Interviewer: The target is small ribosomal subunit protein uS8 from Candidatus Woesebacteria.

Target sequence: MSYSNYHIGDTLIRIKNACLAGYDEVKVTNTKSVRSVLDVLKREGFVESVSGVKNEIEVKLKRKKGSLGINDIILVSTPGRRIYIANSDVKSRHGIATLILSTPKGMKSGREAIKLGLGGELIAEVT

Starting nanobody, numbered sequentially: DVQLQESGGGLVQAGGSLRLSCAASGSDLSSIVSGWWRQAPGKEREFVARIGSESDIGLADSVKGRFTISIDSAENTLALQMNRLKPEDTAVYYCFALDDQVYWGQGTQVTVSS

In silico complex, binder last:
């Protein structure tokens, strides 16, 4: 398939497809932005481990109740359309899905953003 | 345009066997990842099996040793051989294919009586 300039989006789609197909691991591009998103997924309990060699990161997906823990990932922001939400909107969505936000203090989950009083660019929703 | 059609479901007594088939058109199953999910009434859907190649087969822990997944390249069909069936295997079984996007079949009912 073609080369993609949106490495975060490509990574999230690969993770979504791997979860759907019952894979325990998935390989994704090794960039700073991708690693920051994976760190959020790890802190929120969707990823067990992240290990990388050269240009690739191997992501081990965490099981939940005998299945892989991610049911769906919805990409919200794209390079052509950036969607920003305030801290109050993060609060109102809390508990329905895990949010991934790009904030002034780095990539954060919705839970982390609430604790810090932050809004940001809504990257994705994970359920 | 990918289309998937399941068949082979039915009623079987516990300990029995069934073979599900998923006929595909619009995509070559031997070149993509495909598999099965199931959903029992009132429960979350559950991964059952996938096949990407003969060396890339995954099975849910609950079905390992009892279910086998395979592709018939000549007929472009995905098969799920289900042995030693248990009442807990009762569900609607859906085949899926990961091509340019995810495609799903309509589902086939499997009922295992005790």

Designer: All structures and binding effects here are model predictions, not experimental findings.

Interviewer: The first mutant changes the binder's S to T at position 34 in CDR1 and Q to N at position 101 in CDR3. What happens?

Designer: Predicted affinity is essentially unchanged. Neither position holds a steady contact with the target before or after these conservative edits. The starting design remains the parent sequence.

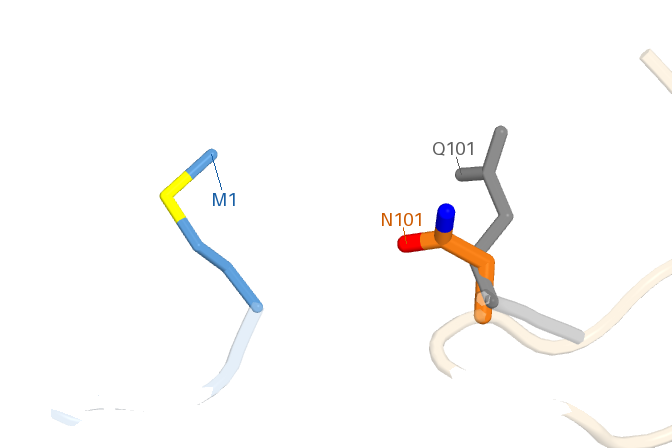
Q to N at position 101 with target M1, showing the old side chain in gray, the new in orange and the target in blue. Dashes in these pictures mark polar contacts in a single prediction; the description keeps to bonds found in a majority of the models.

Interviewer: What about G to A at position 52 in CDR2, with L to I at position 98 in CDR3?

Designer: Predicted affinity rises, and this becomes the parent sequence. Position 52 still only grazes target Y23, and I98 lies against target N17 and L20 as leucine did. Alanine may stiffen the loop, but the contacts don't explain the gain or separate the edits.

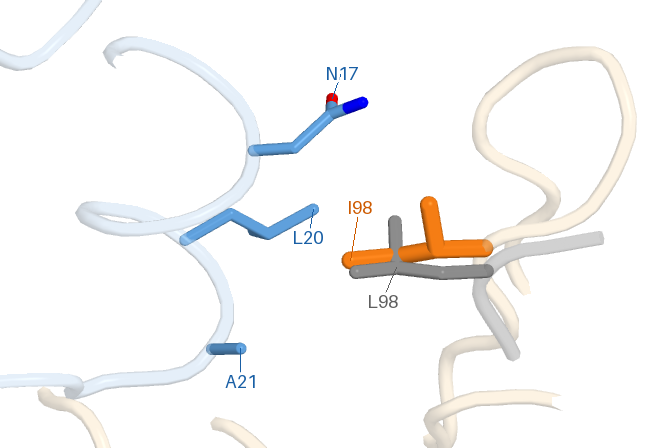
L to I at position 98, with target N17, L20 and A21.

Interviewer: Next, R to W at position 50 in CDR2 and F to V at position 96 in CDR3?

Designer: It ranks far worse, with no reliable binding pose. The parent's R50 hydrogen-bonds to the backbone of target A21 and G22 and to Y23, while its F96 rests on target L20. Tryptophan probably cannot reproduce those bonds, and valine offers less hydrophobic surface.

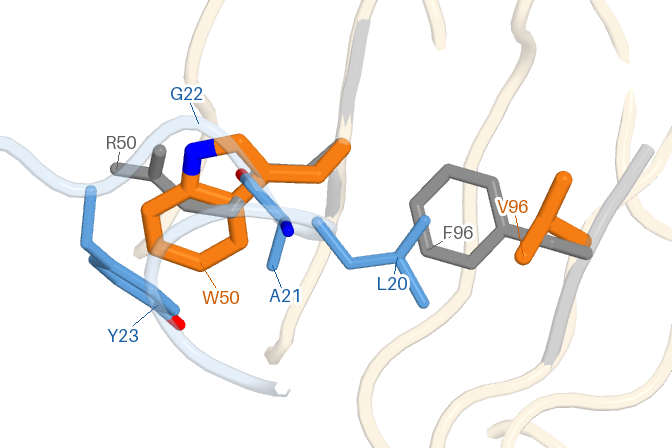
R to W at position 50 and F to V at position 96, overlaid on the parent's pose with target L20 through Y23.

Interviewer: And R to Y at position 50 with F to Y at position 96?

Designer: Predicted affinity falls sharply, and the model cannot place the binder confidently. Tyrosine lacks arginine's multiple hydrogen-bond donors, and at 96 it may bring a hydroxyl into the greasy contact with target L20. Either could be responsible.

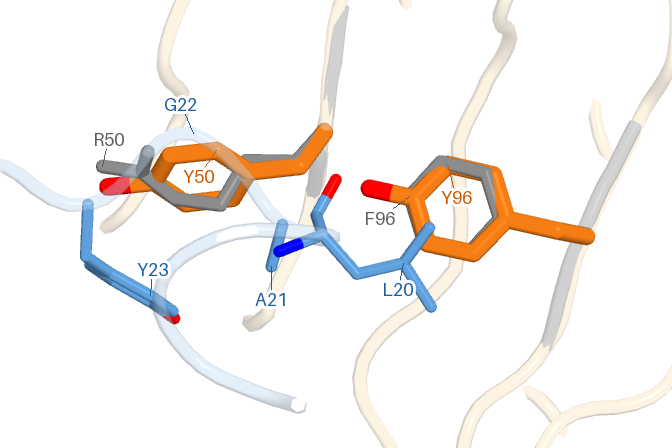
Tyrosine edits at positions 50 and 96, overlaid on the parent's pose with target L20 through Y23.

Interviewer: Within CDR3, what do I to L at position 98 and V to P at position 102 do?

Designer: The mutant scores about level with the parent sequence, which stays. Position 98 keeps target N17 and L20, and proline meets L20 as valine did. Both sites seem to tolerate some reshaping of a nonpolar side chain.

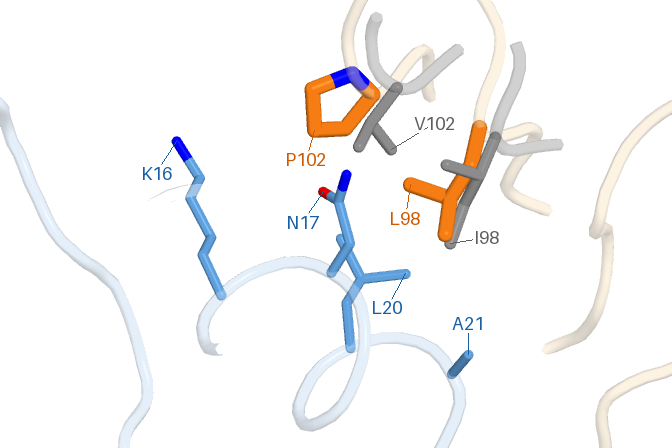
I to L at position 98 and V to P at position 102, with target K16, N17, L20 and A21.

Interviewer: Take R to H at position 50, D to N at position 56, F to W at position 96 and I to V at position 98.

Designer: By the model, it is much less likely to bind, and no convincing pose emerges. The parent's D56, in CDR2, hydrogen-bonds to target Y23 beside R50, while F96 and I98 cover target L20. Both patches change together, so no single edit can be blamed.

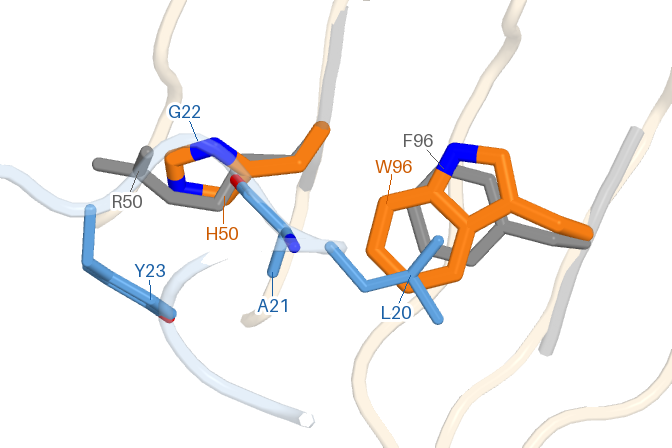
R to H at position 50 and F to W at position 96, overlaid on the parent's pose with target L20 through Y23.

Interviewer: How about V to D at position 33, R to G at position 50, D to A at position 56 and I to T at position 98?

Designer: Predicted affinity decreases steeply, and the pose is uncertain. Glycine and alanine remove the side chains that hydrogen-bond around target Y23. The other edits put charge in CDR1, where V33 brushes target A21 and Y23, and polarity beside target L20, which may add to the cost.

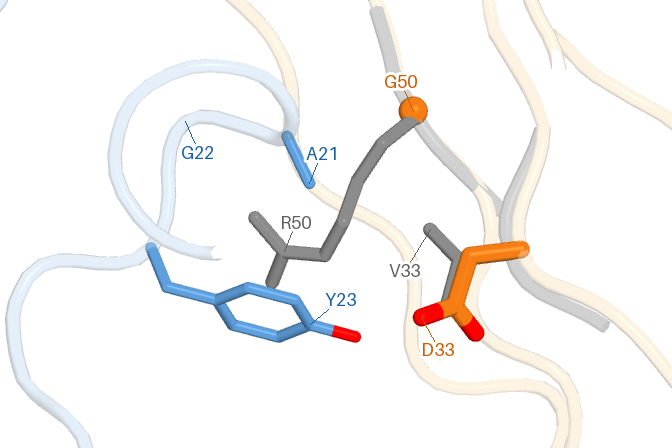
R to G at position 50 and V to D at position 33, overlaid on the parent's pose with target A21, G22 and Y23.

Interviewer: Now S to T at position 34, S to T at position 55, D to A at position 99 and V to G at position 102?

Designer: This ranks better and becomes the parent sequence. Positions 34, 55 and 99 make no lasting target contact either way, and G102 only skims the target L20 that valine leaned on. Yet the binder's framework gains contacts: W37 meets target S67 and L68, and F47 forms a backbone-to-backbone hydrogen bond with target G66. Perhaps the binder settles closer to that loop, though no edit can be credited alone.

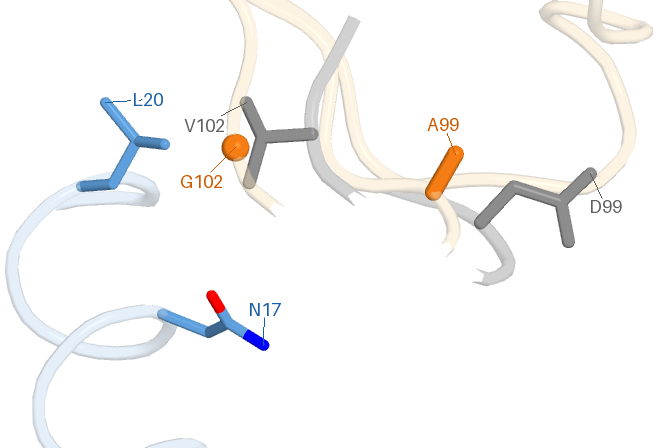
V to G at position 102 and D to A at position 99, with target N17 and L20.

Interviewer: What follows from R to N at position 50 and D to I at position 56?

Designer: It scores far below the parent sequence, without a dependable pose. Asparagine is probably too short for arginine's bond to the target A21 backbone, and isoleucine's side chain cannot hydrogen-bond to target Y23.

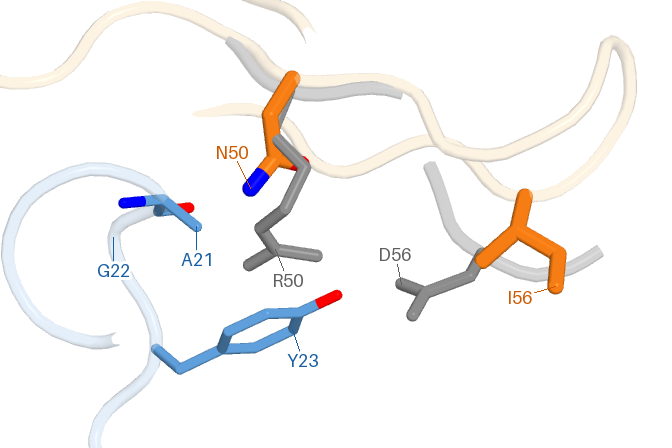
R to N at position 50 and D to I at position 56, overlaid on the parent's pose with target A21, G22 and Y23.

Interviewer: Consider V to I at position 33, R to M at position 50, I to K at position 98 and G to P at position 102.

Designer: Predicted affinity drops a long way, leaving no trustworthy pose. Methionine is long but lacks arginine's donors. Lysine brings charge where I98 sits against target N17, L20 and A21. Those seem likelier causes than the lightly touching positions 33 and 102.

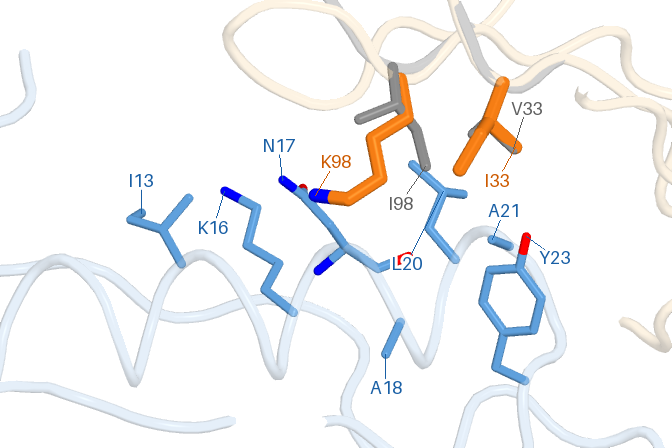
I to K at position 98 and V to I at position 33, overlaid on the parent's pose with target residues including N17, L20 and A21.

Interviewer: And V to N at position 33 with R to F at position 50?

Designer: The ranking is much worse, and the placement unresolved. V33 only brushes target A21, so I suspect position 50, where a phenyl ring cannot hydrogen-bond to the target backbone.

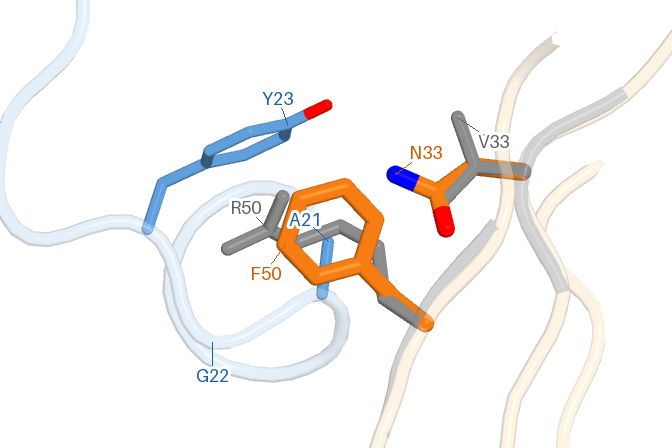
R to F at position 50 and V to N at position 33, overlaid on the parent's pose with target A21, G22 and Y23.

Interviewer: What about F to W at position 96 and I to R at position 98?

Designer: The model finds binding far less likely and settles on no firm pose, even with the binder's R50 intact. Both original residues cover target L20 and A21, so extra bulk or charge may suit that nonpolar patch poorly.

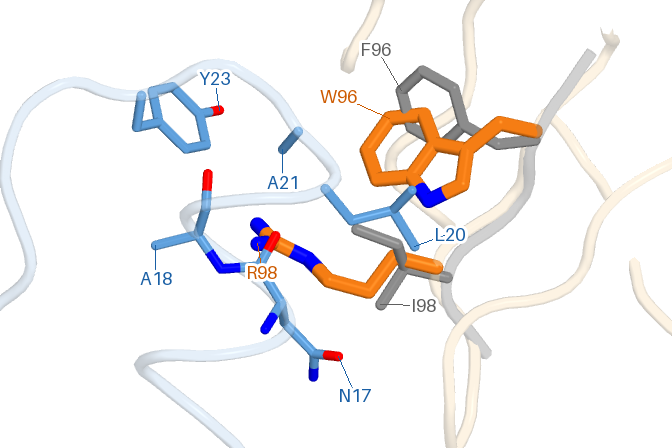
I to R at position 98 and F to W at position 96, overlaid on the parent's pose with target residues including N17, L20 and A21.

Interviewer: Next comes A to P at position 52 with I to V at position 98.

Designer: Predicted affinity increases, giving a new parent sequence. P52 still just grazes target Y23, and V98 keeps target N17 and L20 but releases A21. The binder's framework R45 gains contact with target L68, while R50 stops packing against A21 and D56 loses its hydrogen bond to Y23. Proline might steady CDR2, but these mixed changes don't clearly explain the gain.

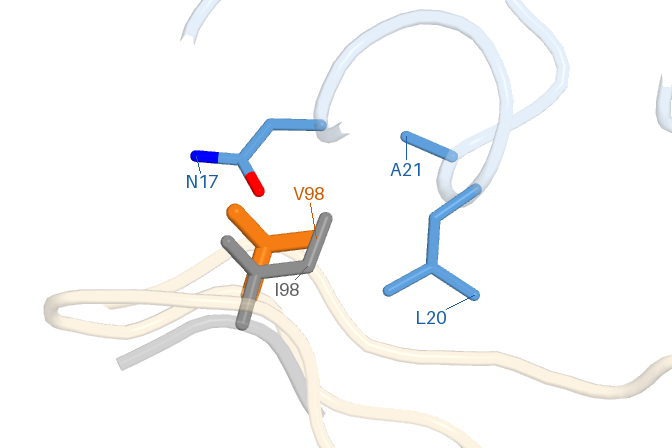
I to V at position 98, with target N17, L20 and A21.

Interviewer: How do V to A at position 33 and F to L at position 96 fare?

Designer: Predicted affinity falls heavily, with no credible pose. V33 touches target A21 and Y23 only lightly, whereas F96 lies against target L20 and A21. Leucine is hydrophobic too, so the ring's shape may matter, although the alanine could contribute.

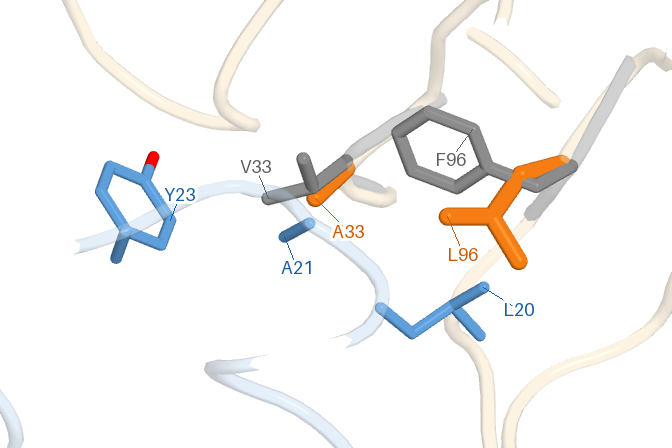
F to L at position 96 and V to A at position 33, overlaid on the parent's pose with target L20, A21 and Y23.

Interviewer: And R to K at position 50 with P to I at position 52?

Designer: That mutant ranks far below the parent sequence and has no secure pose. Lysine keeps the charge but may not bridge the backbone of target A21 and G22 as arginine's forked tip does. Isoleucine could also crowd target Y23.

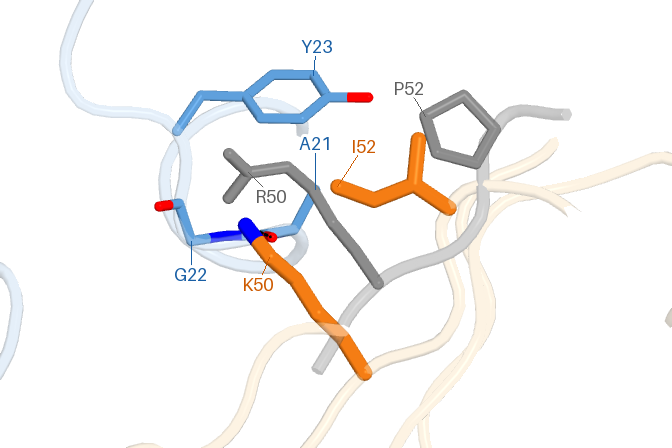
R to K at position 50 and P to I at position 52, with target A21, G22 and Y23.

Interviewer: What of V to W at position 33, P to F at position 52, Q to L at position 101 and G to R at position 102?

Designer: Predicted affinity decreases greatly, and the pose is in doubt. All four original residues make only glancing contacts, 33 and 52 near target Y23, and 101 and 102 near target N17. Three become much larger, so crowding is plausible.

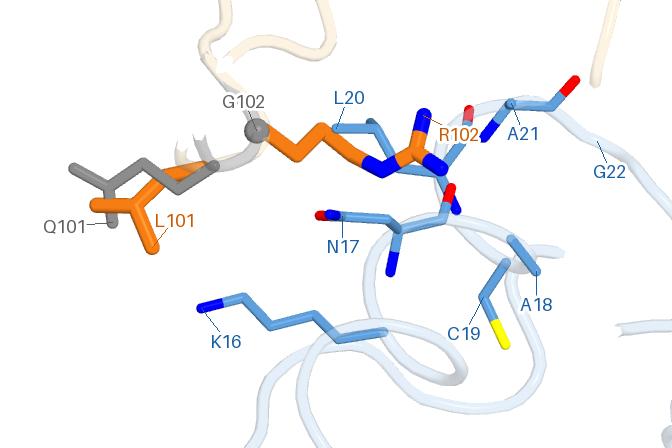
G to R at position 102 and Q to L at position 101, overlaid on the parent's pose with target K16 through G22.

Interviewer: And R to H at position 50 with V to Y at position 98?

Designer: It scores far below the parent sequence, in a different pose. H50 hydrogen-bonds to target Y84 instead of A21 and G22, and Y98 leaves target N17 and L20 for Y84, I85 and A86. These contacts apparently don't make up for those lost.

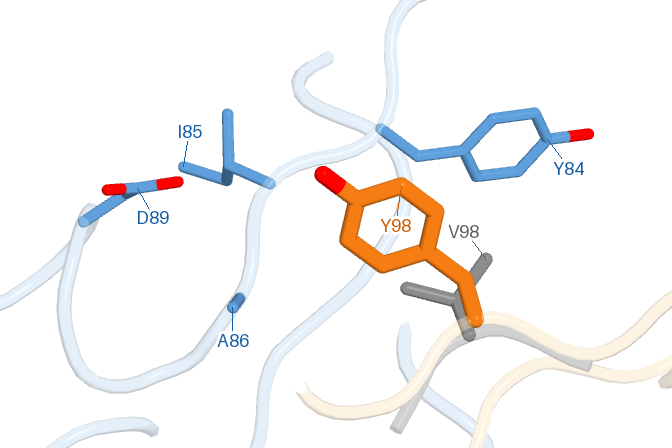
V to Y at position 98, with the parent overlaid on the new pose beside target Y84, I85, A86 and D89.

Interviewer: Which design is best overall?

Designer: The parent sequence carrying T34, P52, T55, V98, A99 and G102. It ranks far better than the start, with a confidently predicted interface.

Final sequence: DVQLQESGGGLVQAGGSLRLSCAASGSDLSSIVTGWWRQAPGKEREFVARIPSETDIGLADSVKGRFTISIDSAENTLALQMNRLKPEDTAVYYCFAVADQGYWGQGTQVTVSS

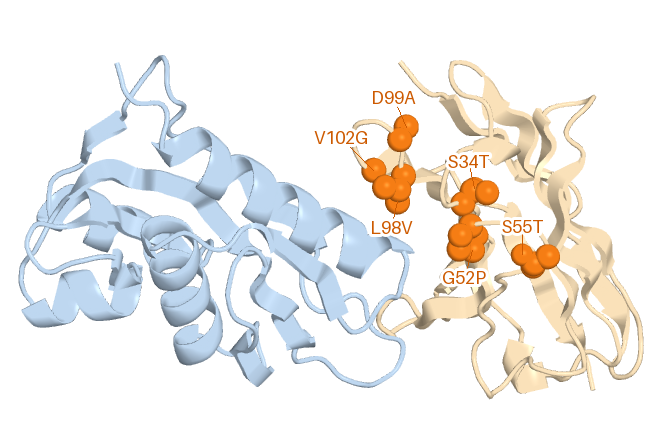
The final complex, with the target pale blue, the binder pale orange and side chains that differ from the start as orange spheres.

Interviewer: What does this target want from a binder?

Designer: The predictions favor hydrophobic cover for the target's helical L20, supplied by binder W37, F96, W104 and a modest aliphatic residue at 98, with W37 also hydrogen-bonding to L20's backbone. They favor arginine at 50, bonding to the backbone of target A21 and G22 and resting on Y23. The binder's framework holds the target loop from K65 to L68 through W37, R45, F47, W104 and a salt bridge from D61 to K65.

They disfavor replacing binder R50 or F96, putting charged or aromatic residues at 98, and adding large side chains together at 33, 52 and 102. Those edits always come with others, so each individual preference remains an inference.